The SF3 helicase domain of the Grapevine chrome mosaic virus RNA1 polyprotein poses a mixed chemical problem. One site combines a strand edge offering backbone hydrogen bonds, a largely hydrophobic helix face and a positively charged loop.

Target: MKDLLELQKRMMRCGTVTGRRKEPVWIYLWGPSHCGKSNFMDVLGMALCKHFDLPYTVCGRNVKDSFFSGYMGQTIMEIDDLSSIKTDPPMEGELINLVSCKDYPLNMADVADKPIYFKSQFVISSSNQEDVPAGAGVRDISSYRSRKAALIEVRRKPGVIFDPDNA

Starting 77-residue minibinder: MKRIDADTLRRLANGAPPANAIEINVTIREYPDGSLNAYIGDSEDAEPQHFRNRDEYADALADELNDRFAEIYRRRQ

Here is the predicted structure of the unmutated complex.
């Protein structure tokens, strides 16, 4: 049993035979700051995994980190604050490679983790921007937009819950 | 100017959202004990509900949003 598990982990570090994979489903949340996007993103991920009978495992992508630290093939990759700040390299360009049908080896900090291929089934991102901002380094904007399987606007319902911190 | 796909352009010209757009009113207040008051659904008449934890809310959300994720279901097949 342990030997099979170790073999399965090692196989996660290999691409497919054809170099092709099933494109992950990208769900894009947008709305103003402090409207509950992060809380909803977490619950949405839980709901998706319940619906599709998948293990609820999440890798949180730090857009300021050039490495995919902590990635282990989790069901969901979450990307908070997409397009809210300019990054170098742009995270939007990386999303084109993540949400693709080609094998994509990830930039990992530890040599023992290289290569780890992106195998998550969902990408859930949040942003204050509905669309890619000008100058984000996306050359094919139509292709970027079409990768979004769902575009969800998150807003606060007026008068439902008193919150003295105005978001 | 980069090319916008034809379906998106048609919807924007007519004031409609993109075909894959889902608009959801989300109001969530999480309390220190882990419980939440949250709004589920897109009805203007819906009242907020209380959930003991995120897992209970996720159960309710999975039931409520099932049909709205038709594109997700299509890509999963």
């Amino acid at each position: 049993m342990k030997d099979l598990l170790e073999l399965q982990k090692r196989m996660m570090r290999c691409g497919t035979v054809t170099g092709r994979r099933k494109e992950p489903v990208w769900i894009y949340l947008w709305g103003p700051s402090h409207c509950g996007k992060s809380n909803f993103m977490d619950v949405l991920g839980m709901a998706l995994c319940k619906h599709f009978d998948l293990p609820y495992t999440v890798c949180g992508r730090n857009v300021k980190d050039s490495f995919f630290s902590g990635y282990m093939g989790q069901t969901i990759m979450e990307i908070d604050d997409l397009s809210s700040i300019k990054t170098d390299p742009p995270m939007e360009g990386e999303l084109i490679n993540l949400v693709s049908c080609k094998d994509y080896p990830l930039n990992m900090a530890d040599v023992a983790d290289k290569p780890i291929y992106f195998k998550s089934q969902f990408v859930i991102s949040s942003s204050n921007q509905e669309d890619v901002p000008a100058g984000a380094g996306v050359r094919d904007i139509s292709s970027y937009r079409s990768r979004k399987a769902a575009l969800i606007e998150v807003r606060r319902k007026p008068g439902v819950i008193f919150d003295p911190d105005n978001a | 100017m980069k090319r916008i796909d034809a379906d998106t352009l048609r919807r924007l010209a007519n004031g409609a959202p993109p075909a894959n757009a889902i608009e959801i009113n989300v109001t969530i207040r999480e309390y220190p004990d882990g419980s939440l008051n949250a709004y589920i659904g897109d009805s203007e008449d819906a009242e907020p509900q209380h959930f003991r934890n995120r897992d209970e809310y996720a159960d309710a959300l999975a039931d409520e949003l099932n049909d709205r994720f038709a594109e997700i279901y299509r890509r999963r097949q």

All structures and outcomes here are computed, not measured. Changes are made to the running best binder and carried forward only where stated.

## Round 1

Problem: Binder loop residue Lys2 has no lasting contact, and Asp45 grazes target Lys157. What's the binding verdict on p.Lys2Glu with p.Asp45Glu?

Solution: Favorable: stronger predicted binding, and both carry forward. Neither glutamate adds a contact, so contacts leave the gain unexplained.

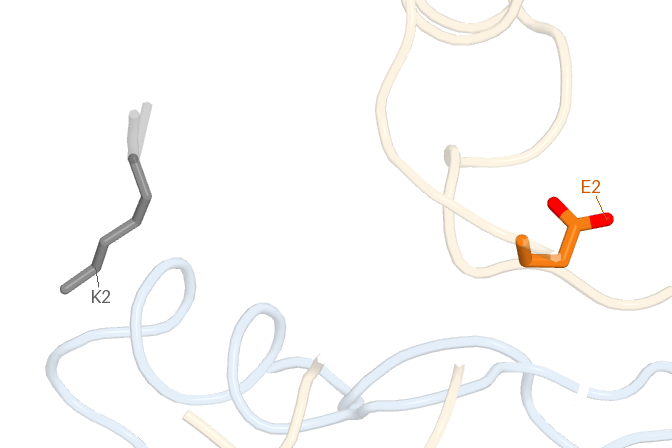
p.Lys2Glu, with the old side chain gray and the new orange; target residues, blue elsewhere, are too distant to appear. Only one of the repeated predictions is pictured each time, with dashes for its possible hydrogen bonds; only those that persist from model to model count as bonds in the text.

## Round 2

Problem: In binder helix 2, Asp59 forms a salt bridge with target Lys50, and Asn66 hydrogen-bonds to target His51. How would binding shift with p.Asp59Gln and p.Asn66Leu?

Solution: It is predicted to stay about level. In a different pose, Gln59 meets target Val43, and Leu66 meets target Ala47, Leu48 and His51. Hydrophobic packing may offset the lost polar bonds.

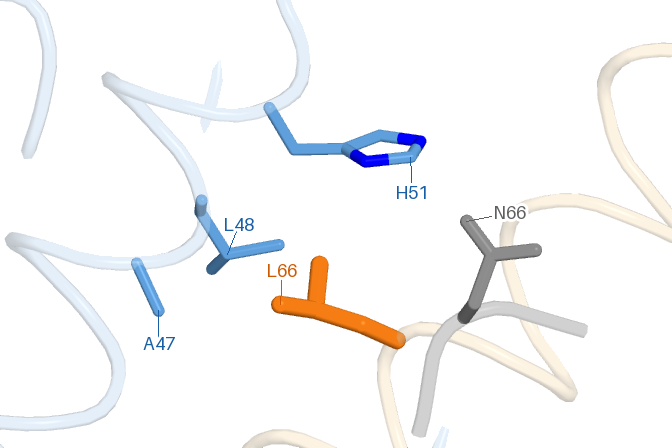
p.Asn66Leu beside target Ala47, Leu48 and His51.

## Round 3

Problem: Binder Leu61, in helix 2, rests against target Phe40, Val43, Leu44 and Ala47; terminal Gln77 grazes target Lys22. Does p.Leu61Trp with p.Gln77Glu bind more tightly or more loosely than the running best?

Solution: Probably more loosely, the prediction suggests. Trp61 keeps only target Phe40 and Val43, while Glu77 still grazes Lys22. Tryptophan may be too bulky for leucine's place.

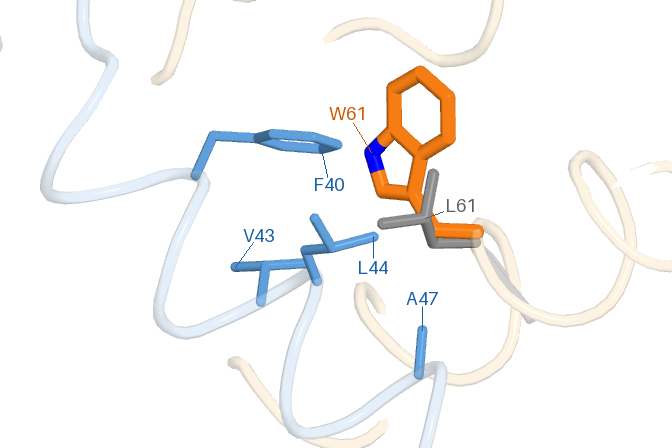
p.Leu61Trp beside target Phe40, Val43, Leu44 and Ala47.

## Round 4

Problem: Binder loop residue Asn20 hydrogen-bonds to the backbone of target Lys148 and Leu151; Ile72, in helix 2, touches target Ala150. What's the verdict on p.Asn20Leu with p.Ile72Val?

Solution: Unfavorable: weaker predicted binding. The pose shifts, Leu20 keeps only the Leu151 backbone bond, and Val72 loses steady contact. Losing asparagine's amide or isoleucine's reach could be responsible.

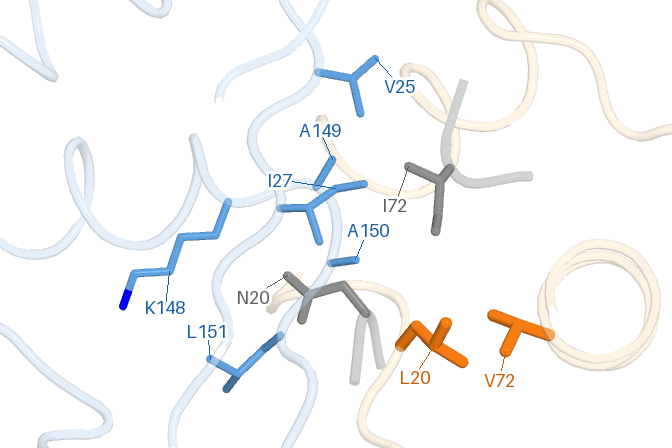
p.Asn20Leu and p.Ile72Val near target Lys148, Ala150 and Leu151.

## Round 5

Problem: Binder loop residue Ile28 lies against target Asn39 and Phe40, strand residue Glu30 grazes Asn39, and Asn66 bonds to target His51. How would binding shift with p.Ile28Asp, p.Glu30Thr and p.Asn66Leu?

Solution: It is predicted to weaken greatly, and no reliable pose emerges. Leu66 is tolerated in round 2, so a charge beside hydrophobic Phe40 is a plausible cause, though not an isolated one.

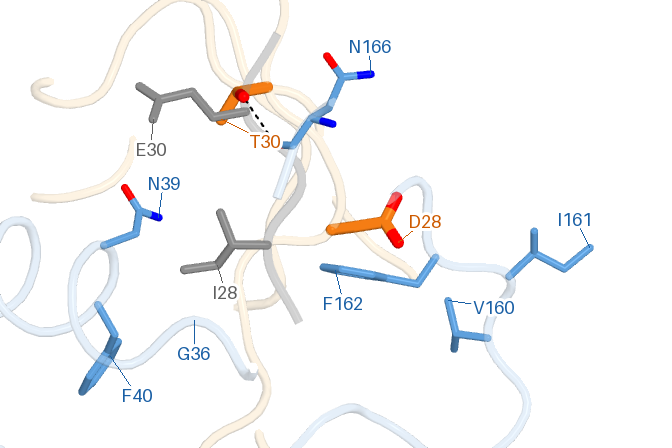
p.Ile28Asp and p.Glu30Thr near target Asn39 and Phe40.

## Round 6

Problem: In the binder's loops, Thr27 contacts target Lys157 and Phe162, while Pro48 has no steady partner; helical Arg76 touches target Val25. Do p.Thr27Arg, p.Pro48Tyr and p.Arg76Tyr tighten or loosen binding?

Solution: They loosen it, as modelled. Tyr48 reaches target Val160 and Phe162, and Tyr76 packs around target Phe52, but Arg27 sits beside target Arg156. Repulsion may outweigh the added packing.

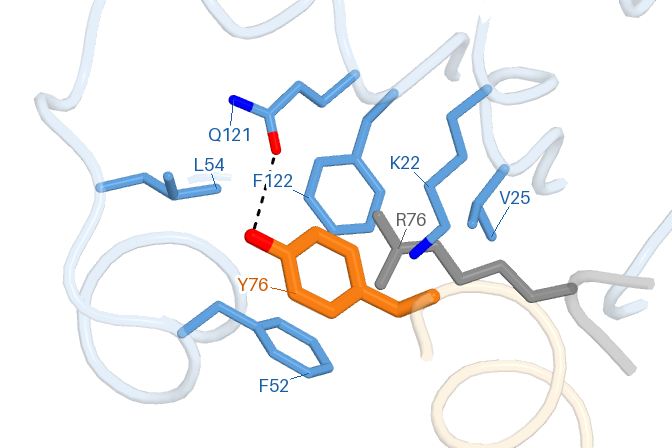
p.Arg76Tyr beside target Val25, Phe52, Gln121 and Phe122.

## Round 7

Problem: Binder Tyr73, in helix 2, leans on target Phe52. What's the verdict on p.Tyr73Val?

Solution: Indifferent: no real predicted difference. Val73 touches target Phe52 and Phe122, suggesting that a smaller hydrophobic group suffices, although contacts elsewhere also rearrange.

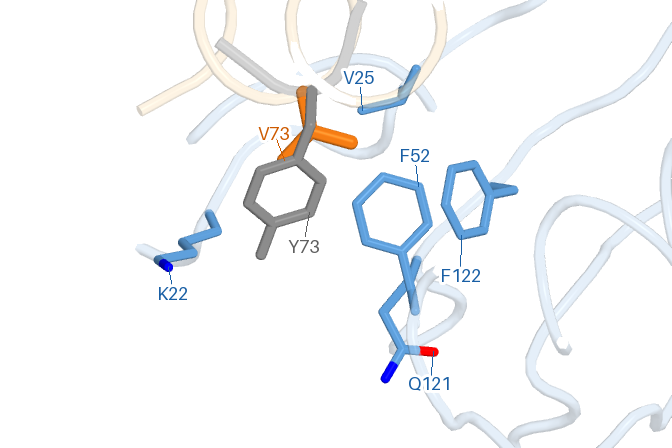
p.Tyr73Val beside target Phe52 and Phe122.

## Round 8

Problem: Binder Thr27 bonds to target Lys157's backbone and touches Phe162; loop residue Tyr39 lies against target Lys157 and Val160. How would binding shift with p.Thr27Trp and p.Tyr39Arg?

Solution: Little shift is expected. The binder moves, laying Trp27 along target Arg155 through Pro158 and placing Arg39 near Arg155. New packing and charge repulsion may cancel.

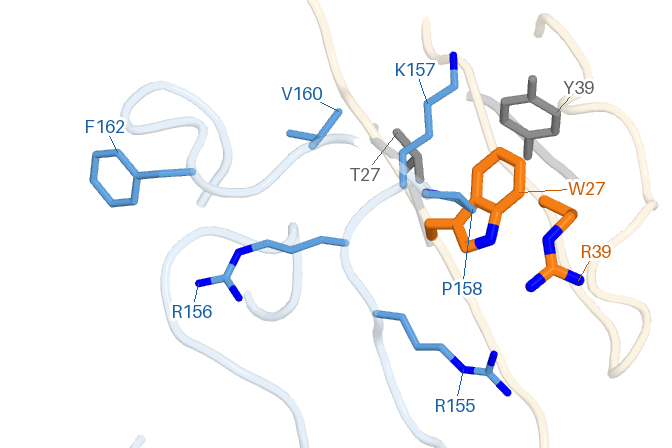
p.Thr27Trp and p.Tyr39Arg beside target Arg155 through Pro158.

## Round 9

Problem: Binder Ile22, in strand 1, pairs with the backbone of target Leu151 and Glu153; Asp59 bridges to target Lys50. Does p.Ile22Leu with p.Asp59Tyr bind more tightly or more loosely?

Solution: More loosely, by prediction. In a shifted pose, Leu22 pairs with target Ala149 and Leu151, and Tyr59 touches Lys50 without a salt bridge. Since round 2 tolerates losing that bridge, strand slippage may matter more.

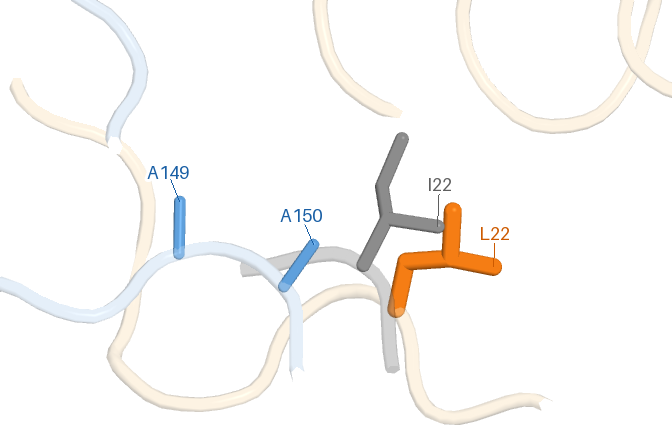
p.Ile22Leu beside target Ala149 and Ala150.

## Round 10

Problem: On the binder's strands, Asn25 touches target Lys157 and Glu30 grazes target Asn39. What's the verdict on p.Asn25Asp with p.Glu30Thr?

Solution: Unfavorable: weaker computed binding. Thr30 still grazes Asn39, and Asp25 forms salt bridges with target Arg155 and Lys157. However, the pose shifts and binder Glu23 loses its Arg155 bridge, so the new pairing may come at an existing one's expense.

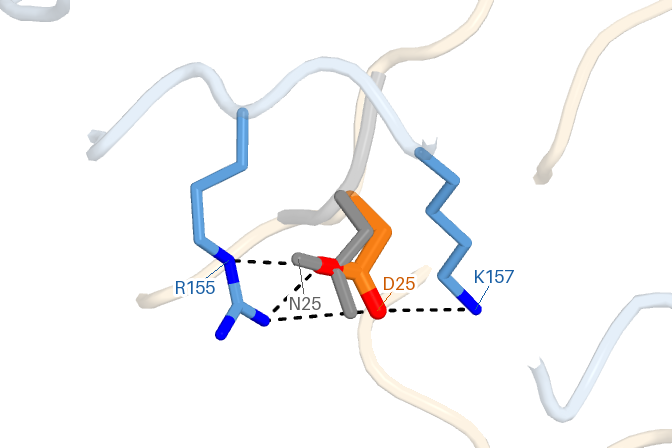
p.Asn25Asp beside target Arg155 and Lys157.

## Round 11

Problem: Binder Asn25 still rests on target Lys157. How would binding shift with p.Asn25Tyr alone?

Solution: It is predicted to weaken. Tyr25 lies against target Arg155 and Lys157, but the pose shifts, breaking binder Glu23's salt bridge and binder Ile24's contact with target Phe40. In this binder, accommodating the ring may cost more than it returns.

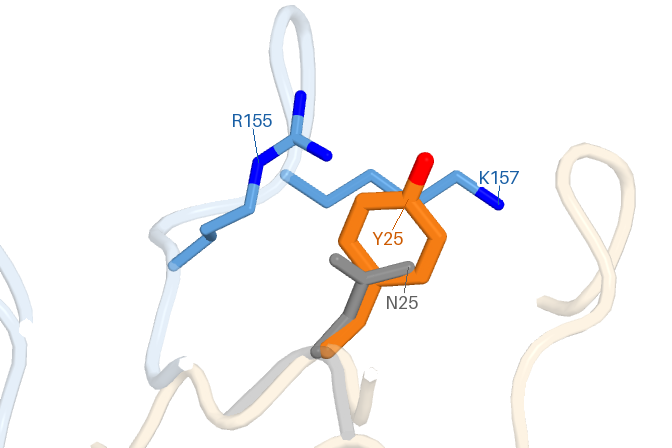
p.Asn25Tyr beside target Arg155 and Lys157.

## Round 12

Problem: Along binder helix 2, Arg54 bridges to target Asp42, Phe69 covers target Leu44, Ala47, Leu48, His51 and Phe52, and Arg76 touches target Val25. Do p.Arg54Gln, p.Phe69Leu and p.Arg76Gln tighten or loosen binding?

Solution: Looser binding is predicted. In a shifted pose, Gln54 hydrogen-bonds to target Asn39, Leu69 keeps only Phe52, and Gln76 has no steady partner. Lost charge pairing and reduced packing could both contribute.

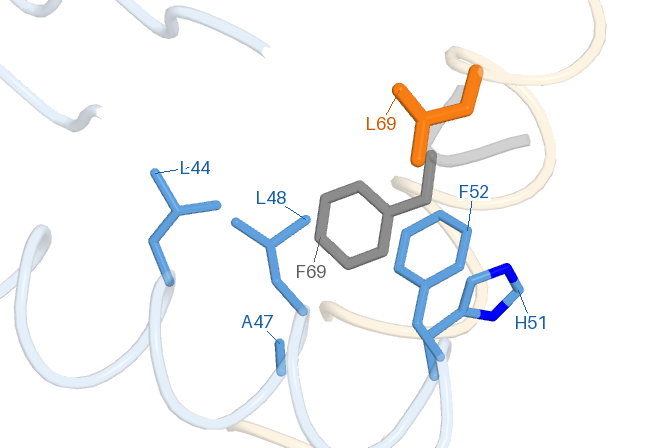
p.Phe69Leu beside target Leu44, Ala47, Leu48, His51 and Phe52.

## Round 13

Problem: Binder Tyr57, in helix 2, sits against target Val43. What's the verdict on p.Tyr57Ile?

Solution: Strongly unfavorable: far weaker predicted binding, with no dependable pose. The ring may support the interface or the binder's own fold in a way branched isoleucine cannot; its modest target contact hardly explains so large a loss.

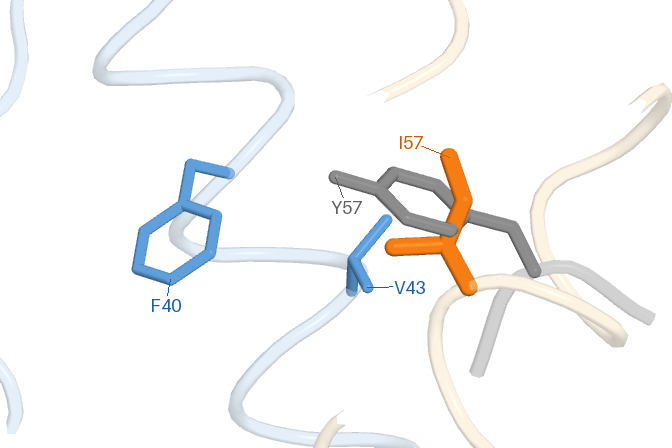
p.Tyr57Ile near target Phe40 and Val43.

## Round 14

Problem: Binder Ala6, in helix 1, makes no lasting target contact. How would binding shift with p.Ala6Leu?

Solution: It is predicted to strengthen, and the change carries forward. Leu6 reaches target Phe52, Gln121 and Phe122, while the pose shifts and binder Asp7 bridges to target Lys22. The longer hydrophobic side chain plausibly anchors helix 1 on this aromatic patch.

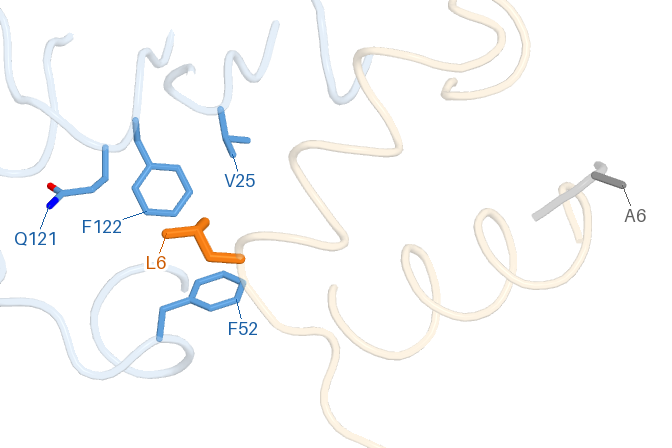
p.Ala6Leu beside target Val25, Phe52, Gln121 and Phe122.

## Round 15

Problem: Binder loop residue Pro17 has no steady partner, and Asn25 now hydrogen-bonds to target Lys157's backbone. Does p.Pro17Thr with p.Asn25Tyr bind more tightly or more loosely than the running best?

Solution: Neither; it is predicted to bind about as well. Thr17 grazes target Leu151, and Tyr25 rests on target Arg155. Compared with round 11, this suggests that tyrosine's effect depends on the surrounding sequence.

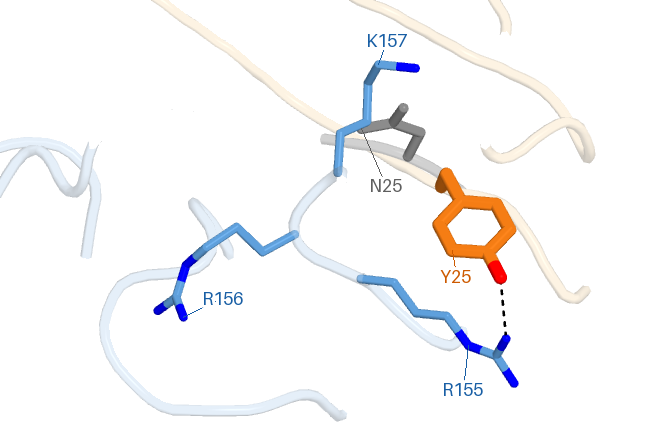
p.Asn25Tyr beside target Arg155, Arg156 and Lys157.

## Round 16

Problem: Binder loop residue Asp5 grazes target Phe52, and Asn25 bonds to target Lys157. Val26, just past strand 1, touches target Phe40 and Val154 and pairs with Arg155's backbone. What's the verdict on p.Asp5Thr, p.Asn25Tyr and p.Val26Gly?

Solution: Favorable: stronger predicted binding, and all three carry forward. Thr5 still grazes Phe52, Gly26 keeps the backbone bond, and Tyr25 stretches along target Arg155 through Pro158. Glycine's flexibility may let the ring settle, but no change can take sole credit.

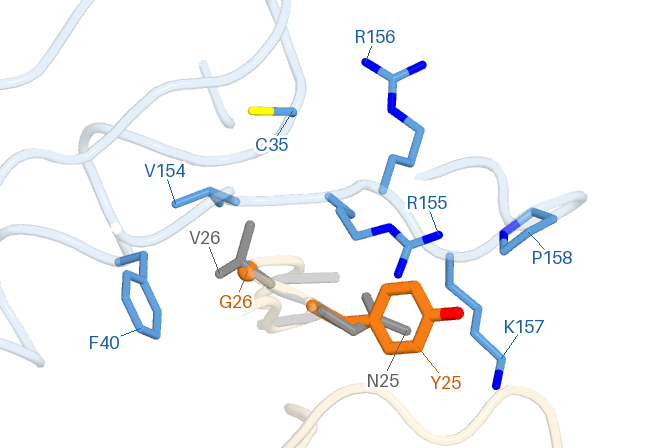
p.Val26Gly and p.Asn25Tyr near target Phe40 and Val154 through Pro158.

## Round 17

Problem: Binder Pro18, in a loop, lacks a steady target contact. How would binding shift with p.Pro18Lys?

Solution: It is expected to stay about the same. Lys18 touches target Trp30 and Glu130, while binder Leu12 and Ala13 leave target Ala149, perhaps an even trade.

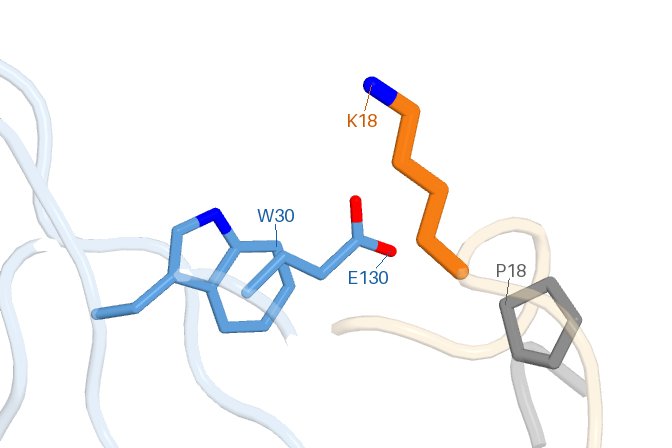
p.Pro18Lys beside target Trp30 and Glu130.

## Round 18

Problem: Binder Ala13, in helix 1, touches target Arg147 and Ala149; Gly26 pairs with target Arg155's backbone. Do p.Ala13Pro and p.Gly26Val tighten or loosen binding?

Solution: They loosen it, as modelled. Val26 regains target Phe40 and Val154, but Pro13 makes no steady contact. Proline may disturb the helix, or valine may restrict the backbone beside binder Tyr25; this round cannot separate them.

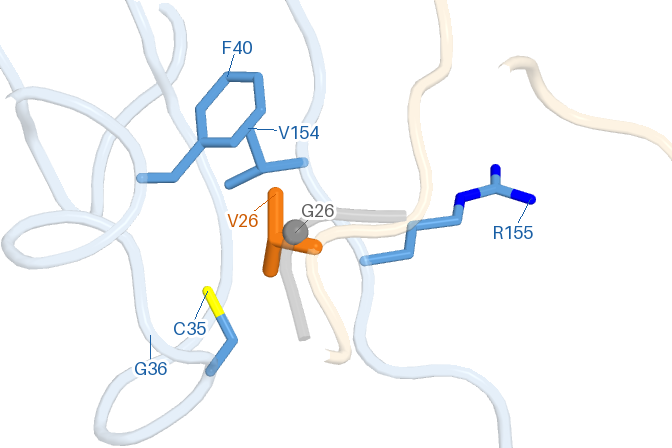
p.Gly26Val beside target Cys35, Gly36, Phe40, Val154 and Arg155.

## What the predictions favor

The overall best comes from round 16 and is predicted to bind far better than the start. It carries p.Lys2Glu, p.Asp5Thr, p.Ala6Leu, p.Asn25Tyr, p.Val26Gly and p.Asp45Glu.

Final binder: MERITLDTLRRLANGAPPANAIEIYGTIREYPDGSLNAYIGDSEEAEPQHFRNRDEYADALADELNDRFAEIYRRRQ

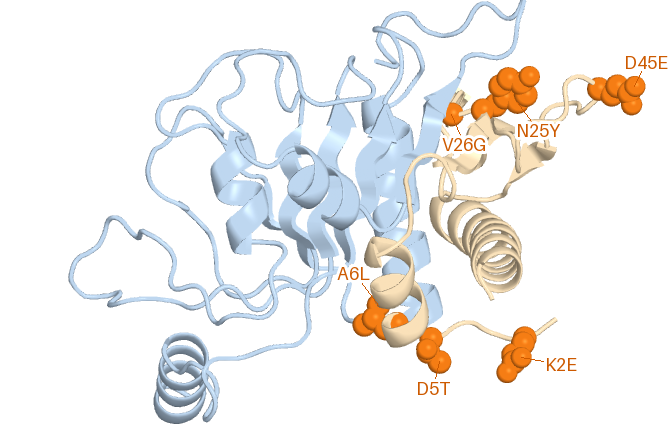
The final complex, with the target pale blue, the binder pale orange and side chains that differ from the start as orange spheres.

The predictions favor a binder whose residues 20 to 26 pair with the target backbone from Leu151 to Arg155, retaining polar Asn20, branched Ile22 and acidic Glu23. Binder Tyr25 suits the target's basic loop when accompanied by Gly26, Thr5 and Leu6, but does not help in every setting.

Against the target helix, they favor aromatic Tyr57 and aliphatic Ile28 and Leu61 on the binder, with Arg54 facing target Asp42 and acidic residues facing target Lys50. Binder Leu6 adds hydrophobic cover for target Phe52 and Phe122, while binder positions 18 and 73 tolerate the replacements tried.

The clearest thing to avoid is isoleucine at binder position 57. Combined changes also caution against charge at 27 or 28, aspartate at 25, proline at 13, a smaller side chain at 69 and, less certainly, extra bulk at 61. Added contacts alone do not ensure better predicted binding, especially when they displace the strand pairing.